Student: How does a helical binder grip a surface where small hydrophobic side chains are mixed with threonines, charged groups and exposed loop backbone? That is the problem posed by this site on a bacterial putative DnaT-like domain-containing protein.

Target sequence: MALVIENGKVVPGADSFATAAELVTYATNFGKVIPVDEVAQESLLRRAALQMDAMPWKGKPVNRDQALAWPRVEVKRQGWVLRSDEIPPQIKAGQMALAAEIHADDLIAPETKTGAVVSETVGPISTTFAVASTSVSKPAATRQSYAQFAGLLESSSQVSLVRS

Starting binder, an 82-residue minibinder: SLEEIYKMIMRPIMRKMQNIEQQARRTARQYMRMIRQTKSPRERKRLIRELRRAIRQFERELRQYFRQMRMLIRLYERLKSQ

The predicted pose of the binder on its target:
């Protein structure tokens, strides 16, 4: 099924802020490999939007029954109240960043989901990249998606989001 | 249409990149097994260096395709705006 795009007008049944074509452009500009299949690209965007729904956004939804977490009212960023009839560019960019991050995680995480028996296969790959390169496998707080969301979440610091 | 031609050219490039990504994952898994089995710290460091070299080679290959995709996107946007 084609994506239903939320453009700030509280679109019924919306499941994405960005299109698959926009995701390809984003991935190209930021050097991210994504699936070639458009249906797979759309699935990543839907999964990213779903994860964003769980985030502690500032303000309140425009409509109680709206499909996605954005658009929102009563959101201040850098001292200015954001418009409630549009999607901030950072929200679209953050969704596309998160979609690419989900794809990268799928390359590692799917074997982990088969239980403890798979930990040898997936864990070594993640450990190898962490051991081999400090810049390849980053904590969630340094992910580009969270950088895009800075100032829009109730917590304005990405470091505070990962502290235990 | 212009969009259909764009997608027709873009898909093969993306498929090659996806294949390179899959090759990189297989290579990393193979090296990880060898690293885990090795008891010598010296040999482990050697294997890690080899893995890093292999990953950099895959990244160089991917960079070439990213350049092609960026050029294609720029061309498409220019033609679409006319």
């Amino acid at each position: 099924m084609a994506l239903v795009i939320e453009n700030g007008k509280v679109v019924p049944g919306a499941d994405s802020f960005a299109t698959a074509a926009e995701l390809v452009t984003y991935a190209t500009n930021f050097g991210k490999v994504i699936p070639v299949d458009e249906v797979a690209q759309e699935s990543l965007l839907r999964r990213a939007a779903l994860q964003m729904d769980a985030m502690p956004w500032k303000g309140k939804p425009v409509n109680r029954d709206q499909a996605l977490a954005w658009p929102r009212v009563e959101v201040k960023r850098q001292g200015w109240v954001l418009r409630s009839d549009e999607i901030p560019p950072q929200i679209k960019a953050g969704q596309m960043a998160l979609a690419a991050e989900i794809h990268a995680d799928d390359l590692i995480a799917p074997e982990t989901k088969t239980g403890a028996v798979v930990s040898e296969t997936v864990g070594p790959i993640s450990t190898t990249f962490a051991v081999a390169s400090t810049s390849v496998s980053k904590p969630a707080a340094t992910r580009q998606s969270y950088a895009q969301f800075a100032g829009l979440l109730e917590s304005s610091s990405q470091v505070s989001l990962v502290r235990s | 249409s212009l969009e259909e031609i764009y997608k027709m050219i873009m898909r093969p490039i993306m498929r090659k990149m996806q294949n390179i990504e899959q090759q990189a994952r297989r290579t990393a898994r193979q090296y990880m097994r060898m690293i885990r089995q090795t008891k010598s710290p010296r040999e482990r460091k050697r294997l890690i260096r080899e893995l890093r070299r292999a990953i950099r080679q895959f990244e160089r290959e991917l960079r070439q395709y990213f350049r092609q995709m960026r050029m294609l996107i720029r061309l498409y946007e220019r033609l679409k705006s006319q």

Tutor: It has to cover the greasy patches without stranding polar groups away from water. This binder presents two helices to the site. Every structure and outcome we discuss is computed, and none comes from an experiment.

Student: Is the mutant with M to K at position 32 predicted to bind worse than the starting design?

Tutor: Yes, much worse. On the binder's first helix, M32 only grazes the target's T128. The lysine mutant has no reliably modelled binding arrangement. Hydrophobic target residues lie nearby, so a charge may be hard to accommodate here.

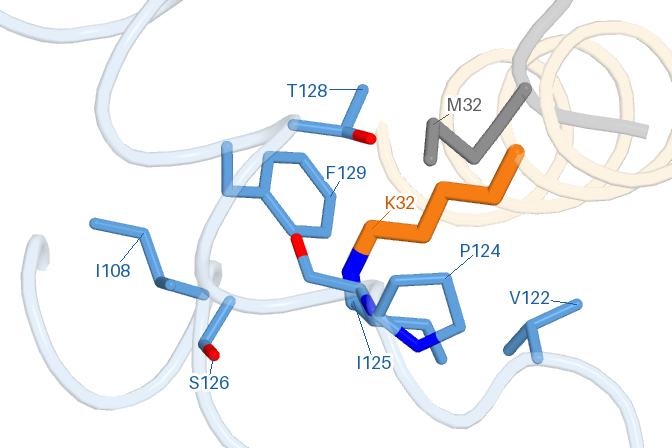
M to K at position 32 near target V122, I125 and T128, with the old side chain gray, the new one orange and target residues blue. These views use one predicted model apiece and draw its polar contacts as dashes; the text counts only contacts that most of the models share.

Student: Do R to K at position 25 and R to E at position 36, together, leave binding intact?

Tutor: No, they are predicted to impair it. Both are on the first helix. R25 lies against target L107 and hydrogen-bonds to its backbone, while binder R36 has no lasting contact. The mutant cannot be placed confidently. Lysine may be a poor substitute for arginine's broad hydrogen-bonding group, but the charge reversal at 36 could also matter.

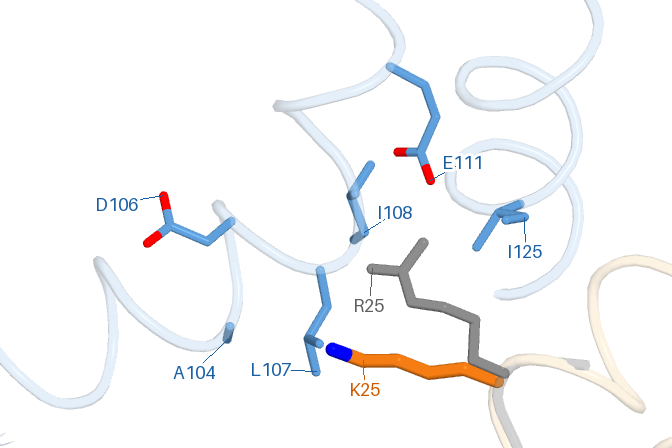
R to K at position 25, overlaid on the earlier complex, near target L107 and I108.

Student: True or false: M to R at position 17 changes binding very little.

Tutor: False; predicted binding deteriorates sharply. M17, on the first helix, just brushes V33 in a target loop, and with arginine no dependable complex emerges. That faint contact explains little, though a bulky charge may sit badly beside this hydrophobic stretch.

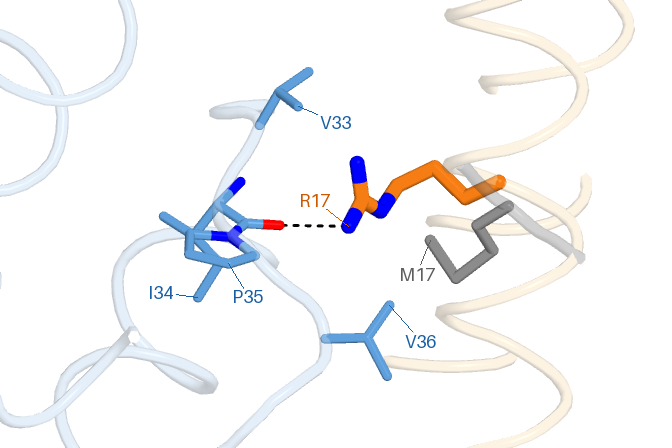
M to R at position 17, overlaid on the earlier complex, beside target V33 through V36.

Student: Rank Q to E at position 18 plus M to L at position 32 against the starting design. Which binds more strongly?

Tutor: The mutant is predicted to be stronger, and becomes the current lead. E18 keeps the glutamine's hydrogen bond to the backbone of target V36. L32 rests against target V118, where methionine only skimmed T128. The binder also shifts: its A28 meets target V131, and its R29 forms a salt bridge with target E111. Leucine against valine is a sensible hydrophobic match, but neither mutation can take the credit alone.

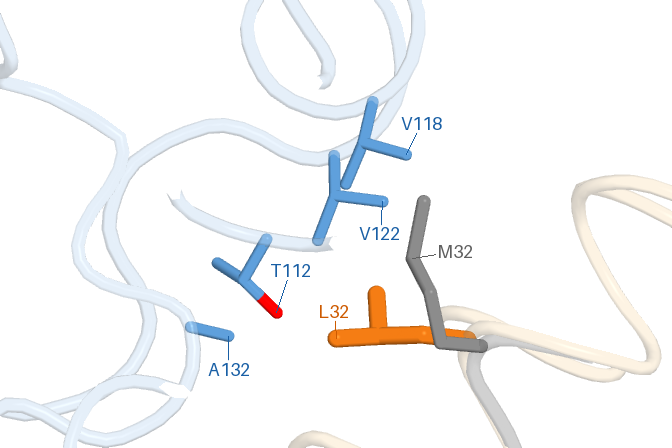
M to L at position 32, with the old binder overlaid on the new complex, near target V118 and V122.

Student: How would you describe the impact of K to P at position 7?

Tutor: Strongly negative, by prediction. K7, early in the first helix, forms a salt bridge with target E38, and the proline mutant has no trustworthy placement. Proline removes the charge and lacks the backbone NH that a helix uses, so either loss could be responsible.

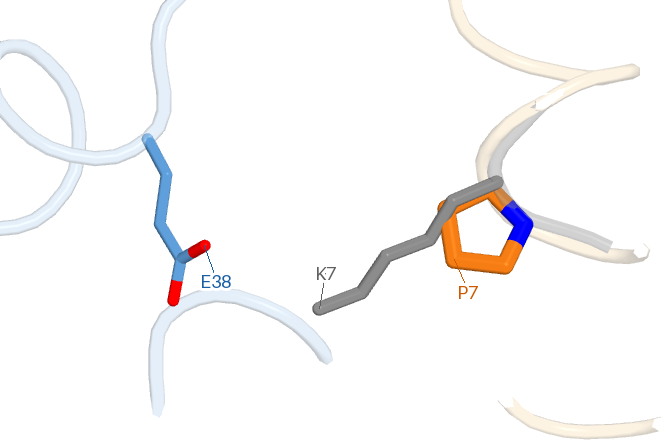
K to P at position 7, with target E38.

Student: Does Y to M at position 6 favor or disfavor binding?

Tutor: It favors predicted binding, and this mutant becomes the current lead. Y6, on the first helix, makes only glancing contact with target V24, and methionine makes no persistent contact at all. The contacts do not explain the gain.

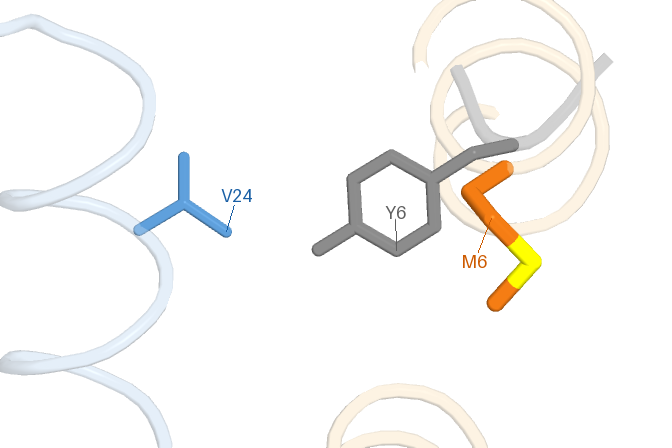
Y to M at position 6, with target V24.

Student: Is the mutant with M to A at position 69 worse than the current lead?

Tutor: Yes, far worse in the predictions. M69 reaches from the second helix to T28 on a target helix. With alanine, the binder has no convincing docked position. A lone methyl group probably leaves that threonine poorly covered.

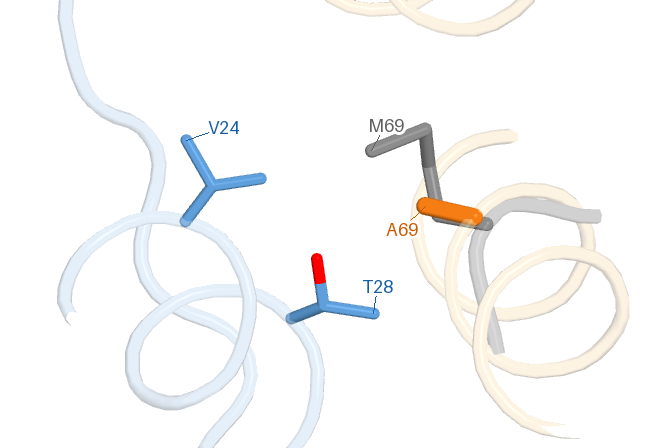
M to A at position 69, overlaid on the earlier complex, near target V24 and T28.

Student: Does R to E at position 11 leave binding intact?

Tutor: No, it is expected to weaken binding. Arginine and glutamate both lean against target V36 from the first helix, so the contact survives. Glutamate is shorter, however, and adds negative charge near an acidic stretch of the target that includes E38. Either could contribute.

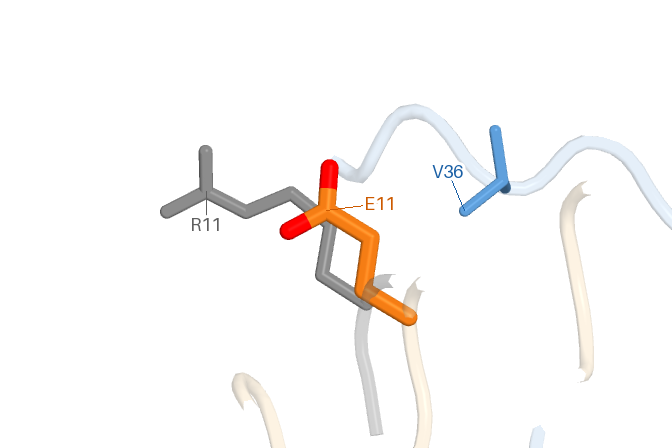
R to E at position 11, with target V36.

Student: True or false: R to L at position 11 with R to I at position 70 makes little difference.

Tutor: False; computed binding falls steeply. L11 still meets target V36, but on the second helix I70 scarcely reaches target T28, which R70 lay against. The binder shifts, and its M69 loses T28 too. Poorer coverage of that threonine is a plausible cause, although the two mutations cannot be separated.

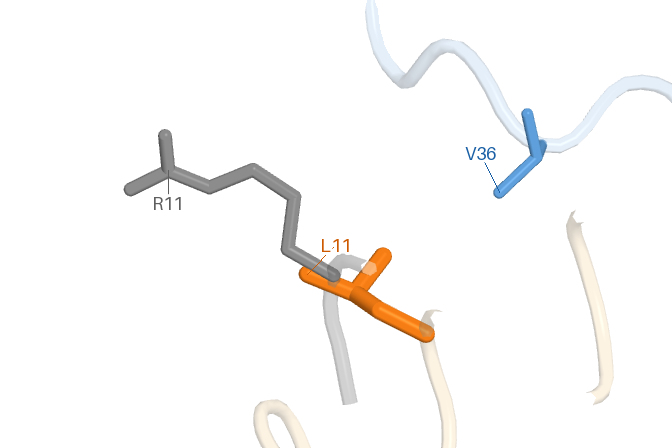
R to L at position 11, with target V36.

Student: Which binds more strongly, the current lead or a mutant with M to L at position 69?

Tutor: The current lead, by a wide predicted margin. Leucine touches target T28 just as methionine does, so the contacts give no explanation. Taken with the alanine result, this suggests that the position needs methionine's long, flexible, unbranched shape as well as its hydrophobicity.

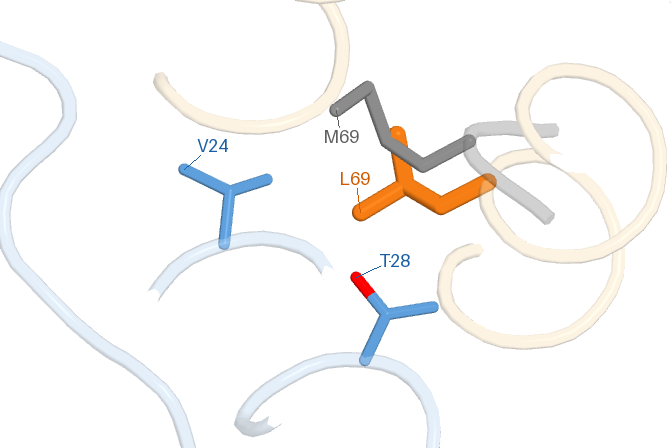
M to L at position 69, near target V24 and T28.

Student: What is the impact of E to Y at position 21?

Tutor: Most likely very negative. E21, midway along the first helix, touches target V33 and L107 and hydrogen-bonds to H103. Tyrosine keeps both hydrophobic contacts and adds target F129, but the hydrogen bond disappears, and binder R11 loses target V36. The large ring may disturb the fit, or the missing negative charge may matter.

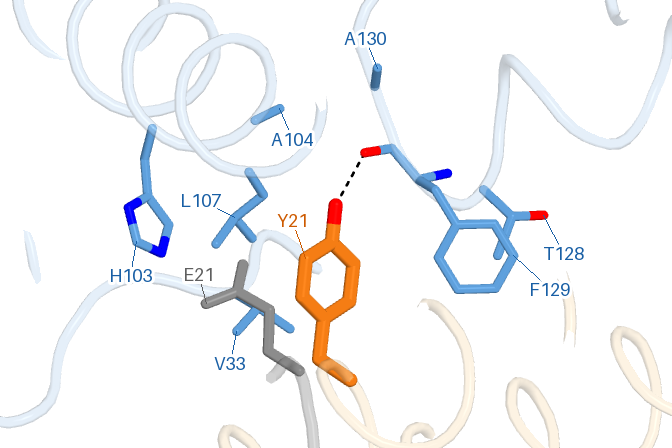
E to Y at position 21, among target V33, H103, L107 and F129.

Student: Comment on whether R to Y at position 29 with F to L at position 66 favors binding.

Tutor: The pair heavily disfavors modelled binding. On the first helix, R29's salt bridge with target E111 gives way to a tyrosine with no stable partner. On the second, F66 spans target T28, G31, K32 and V33, whereas leucine reaches only G31. The binder also moves. Both losses look costly, but this mutant cannot apportion them.

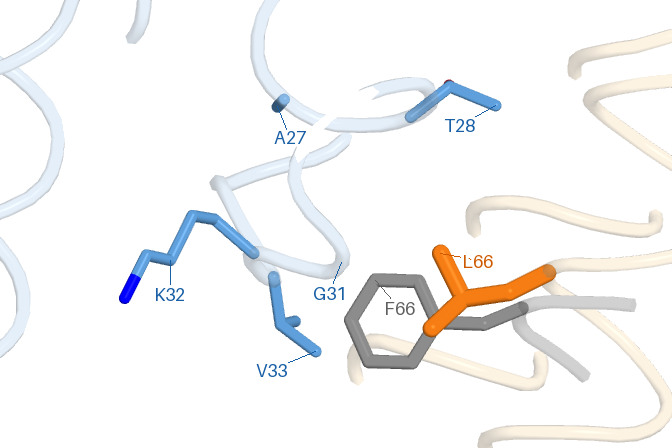
F to L at position 66, near target T28, G31, K32 and V33.

Student: Is the mutant with E to H at position 18 worse than the current lead?

Tutor: Yes, it is predicted to be much worse. In the current lead, this first-helix glutamate only lightly touches target V33, P35 and V36, and the histidine mutant yields no credible complex. Glutamine and glutamate can each hydrogen-bond to the V36 backbone, so perhaps a stiff ring suits this loop less well than a flexible polar chain.

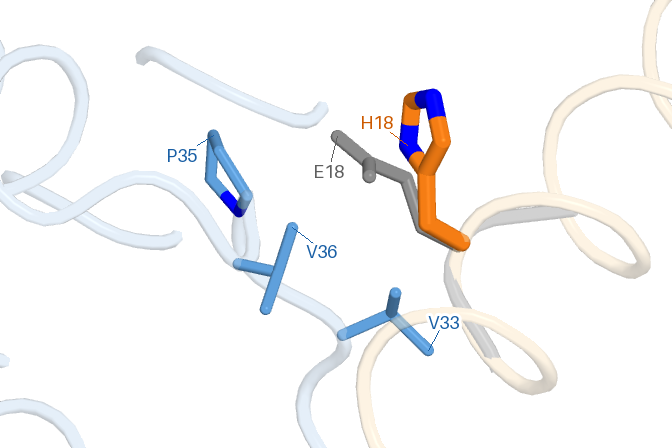
E to H at position 18, overlaid on the earlier complex, beside target V33, P35 and V36.

Student: Does F to L at position 66, on its own, leave binding intact?

Tutor: No, it badly impairs predicted binding. Leucine again keeps only G31 of the phenylalanine's target partners, and a new hydrogen bond from binder R70 to the backbone of target T28 does not compensate. This mutation is therefore enough for a large loss, whatever R29 contributes. A broad, flat ring probably covers the junction of helix and loop in a way leucine cannot.

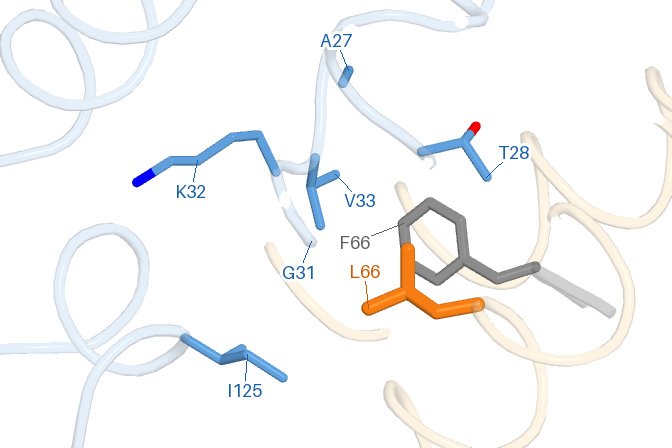
F to L at position 66 alone, near target T28, G31, K32 and V33.

Student: True or false: E to D at position 21 hardly changes binding.

Tutor: False; predicted binding improves, and this mutant becomes the current lead. Aspartate keeps target V33 but gives up L107 and the H103 hydrogen bond, so that bond is evidently dispensable. Fewer contacts do not explain a gain, but alongside the tyrosine result they suggest that a compact acidic side chain fits best.

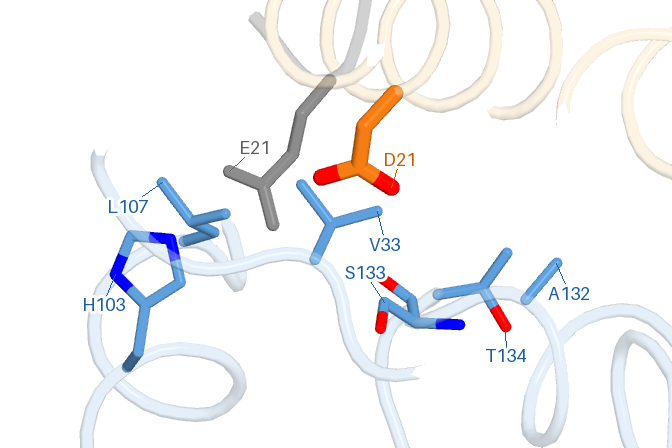
E to D at position 21, near target V33, H103 and L107.

Student: Which design is best overall?

Tutor: That last mutant, which is confidently modelled and predicted to bind far better than the start. It carries Y to M at position 6, Q to E at position 18, E to D at position 21 and M to L at position 32.

Final sequence: SLEEIMKMIMRPIMRKMENIDQQARRTARQYLRMIRQTKSPRERKRLIRELRRAIRQFERELRQYFRQMRMLIRLYERLKSQ

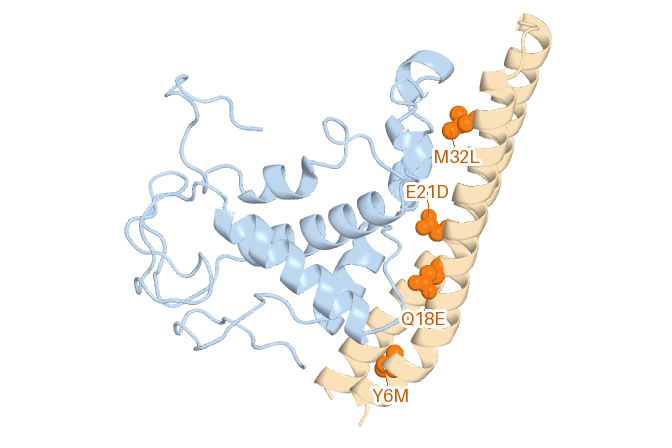
The whole final complex, with the target pale blue, the binder pale orange and side chains that differ from the start as orange spheres.

Student: So what does this target want from a binder?

Tutor: The predictions favor covering target T28 and the adjoining loop with an aromatic ring at binder position 66 and a methionine at 69, supported by R70 and I73. On the first helix, they favor K7 opposite target E38, arginine at 11 against V36, and a short acid at 21 against V33. Leucine at 32, facing target V118 and V122, and glutamate at 18 are favored as a pair, and methionine beats tyrosine at 6 for unclear reasons.

Binder R25 lies against target L107, and R29 ends up against A109, but both were changed only alongside other mutations. Binder M14 against V24, I34 and V36, and I55 and E59 around F129, also contribute to the modelled interface but remain untested.

The predictions argue against positive charge at 17 or 32, proline at 7, glutamate at 11, histidine at 18, tyrosine at 21, alanine at 69, and leucine at 66 or 69. At this site, shape appears to count for more than simply adding contacts.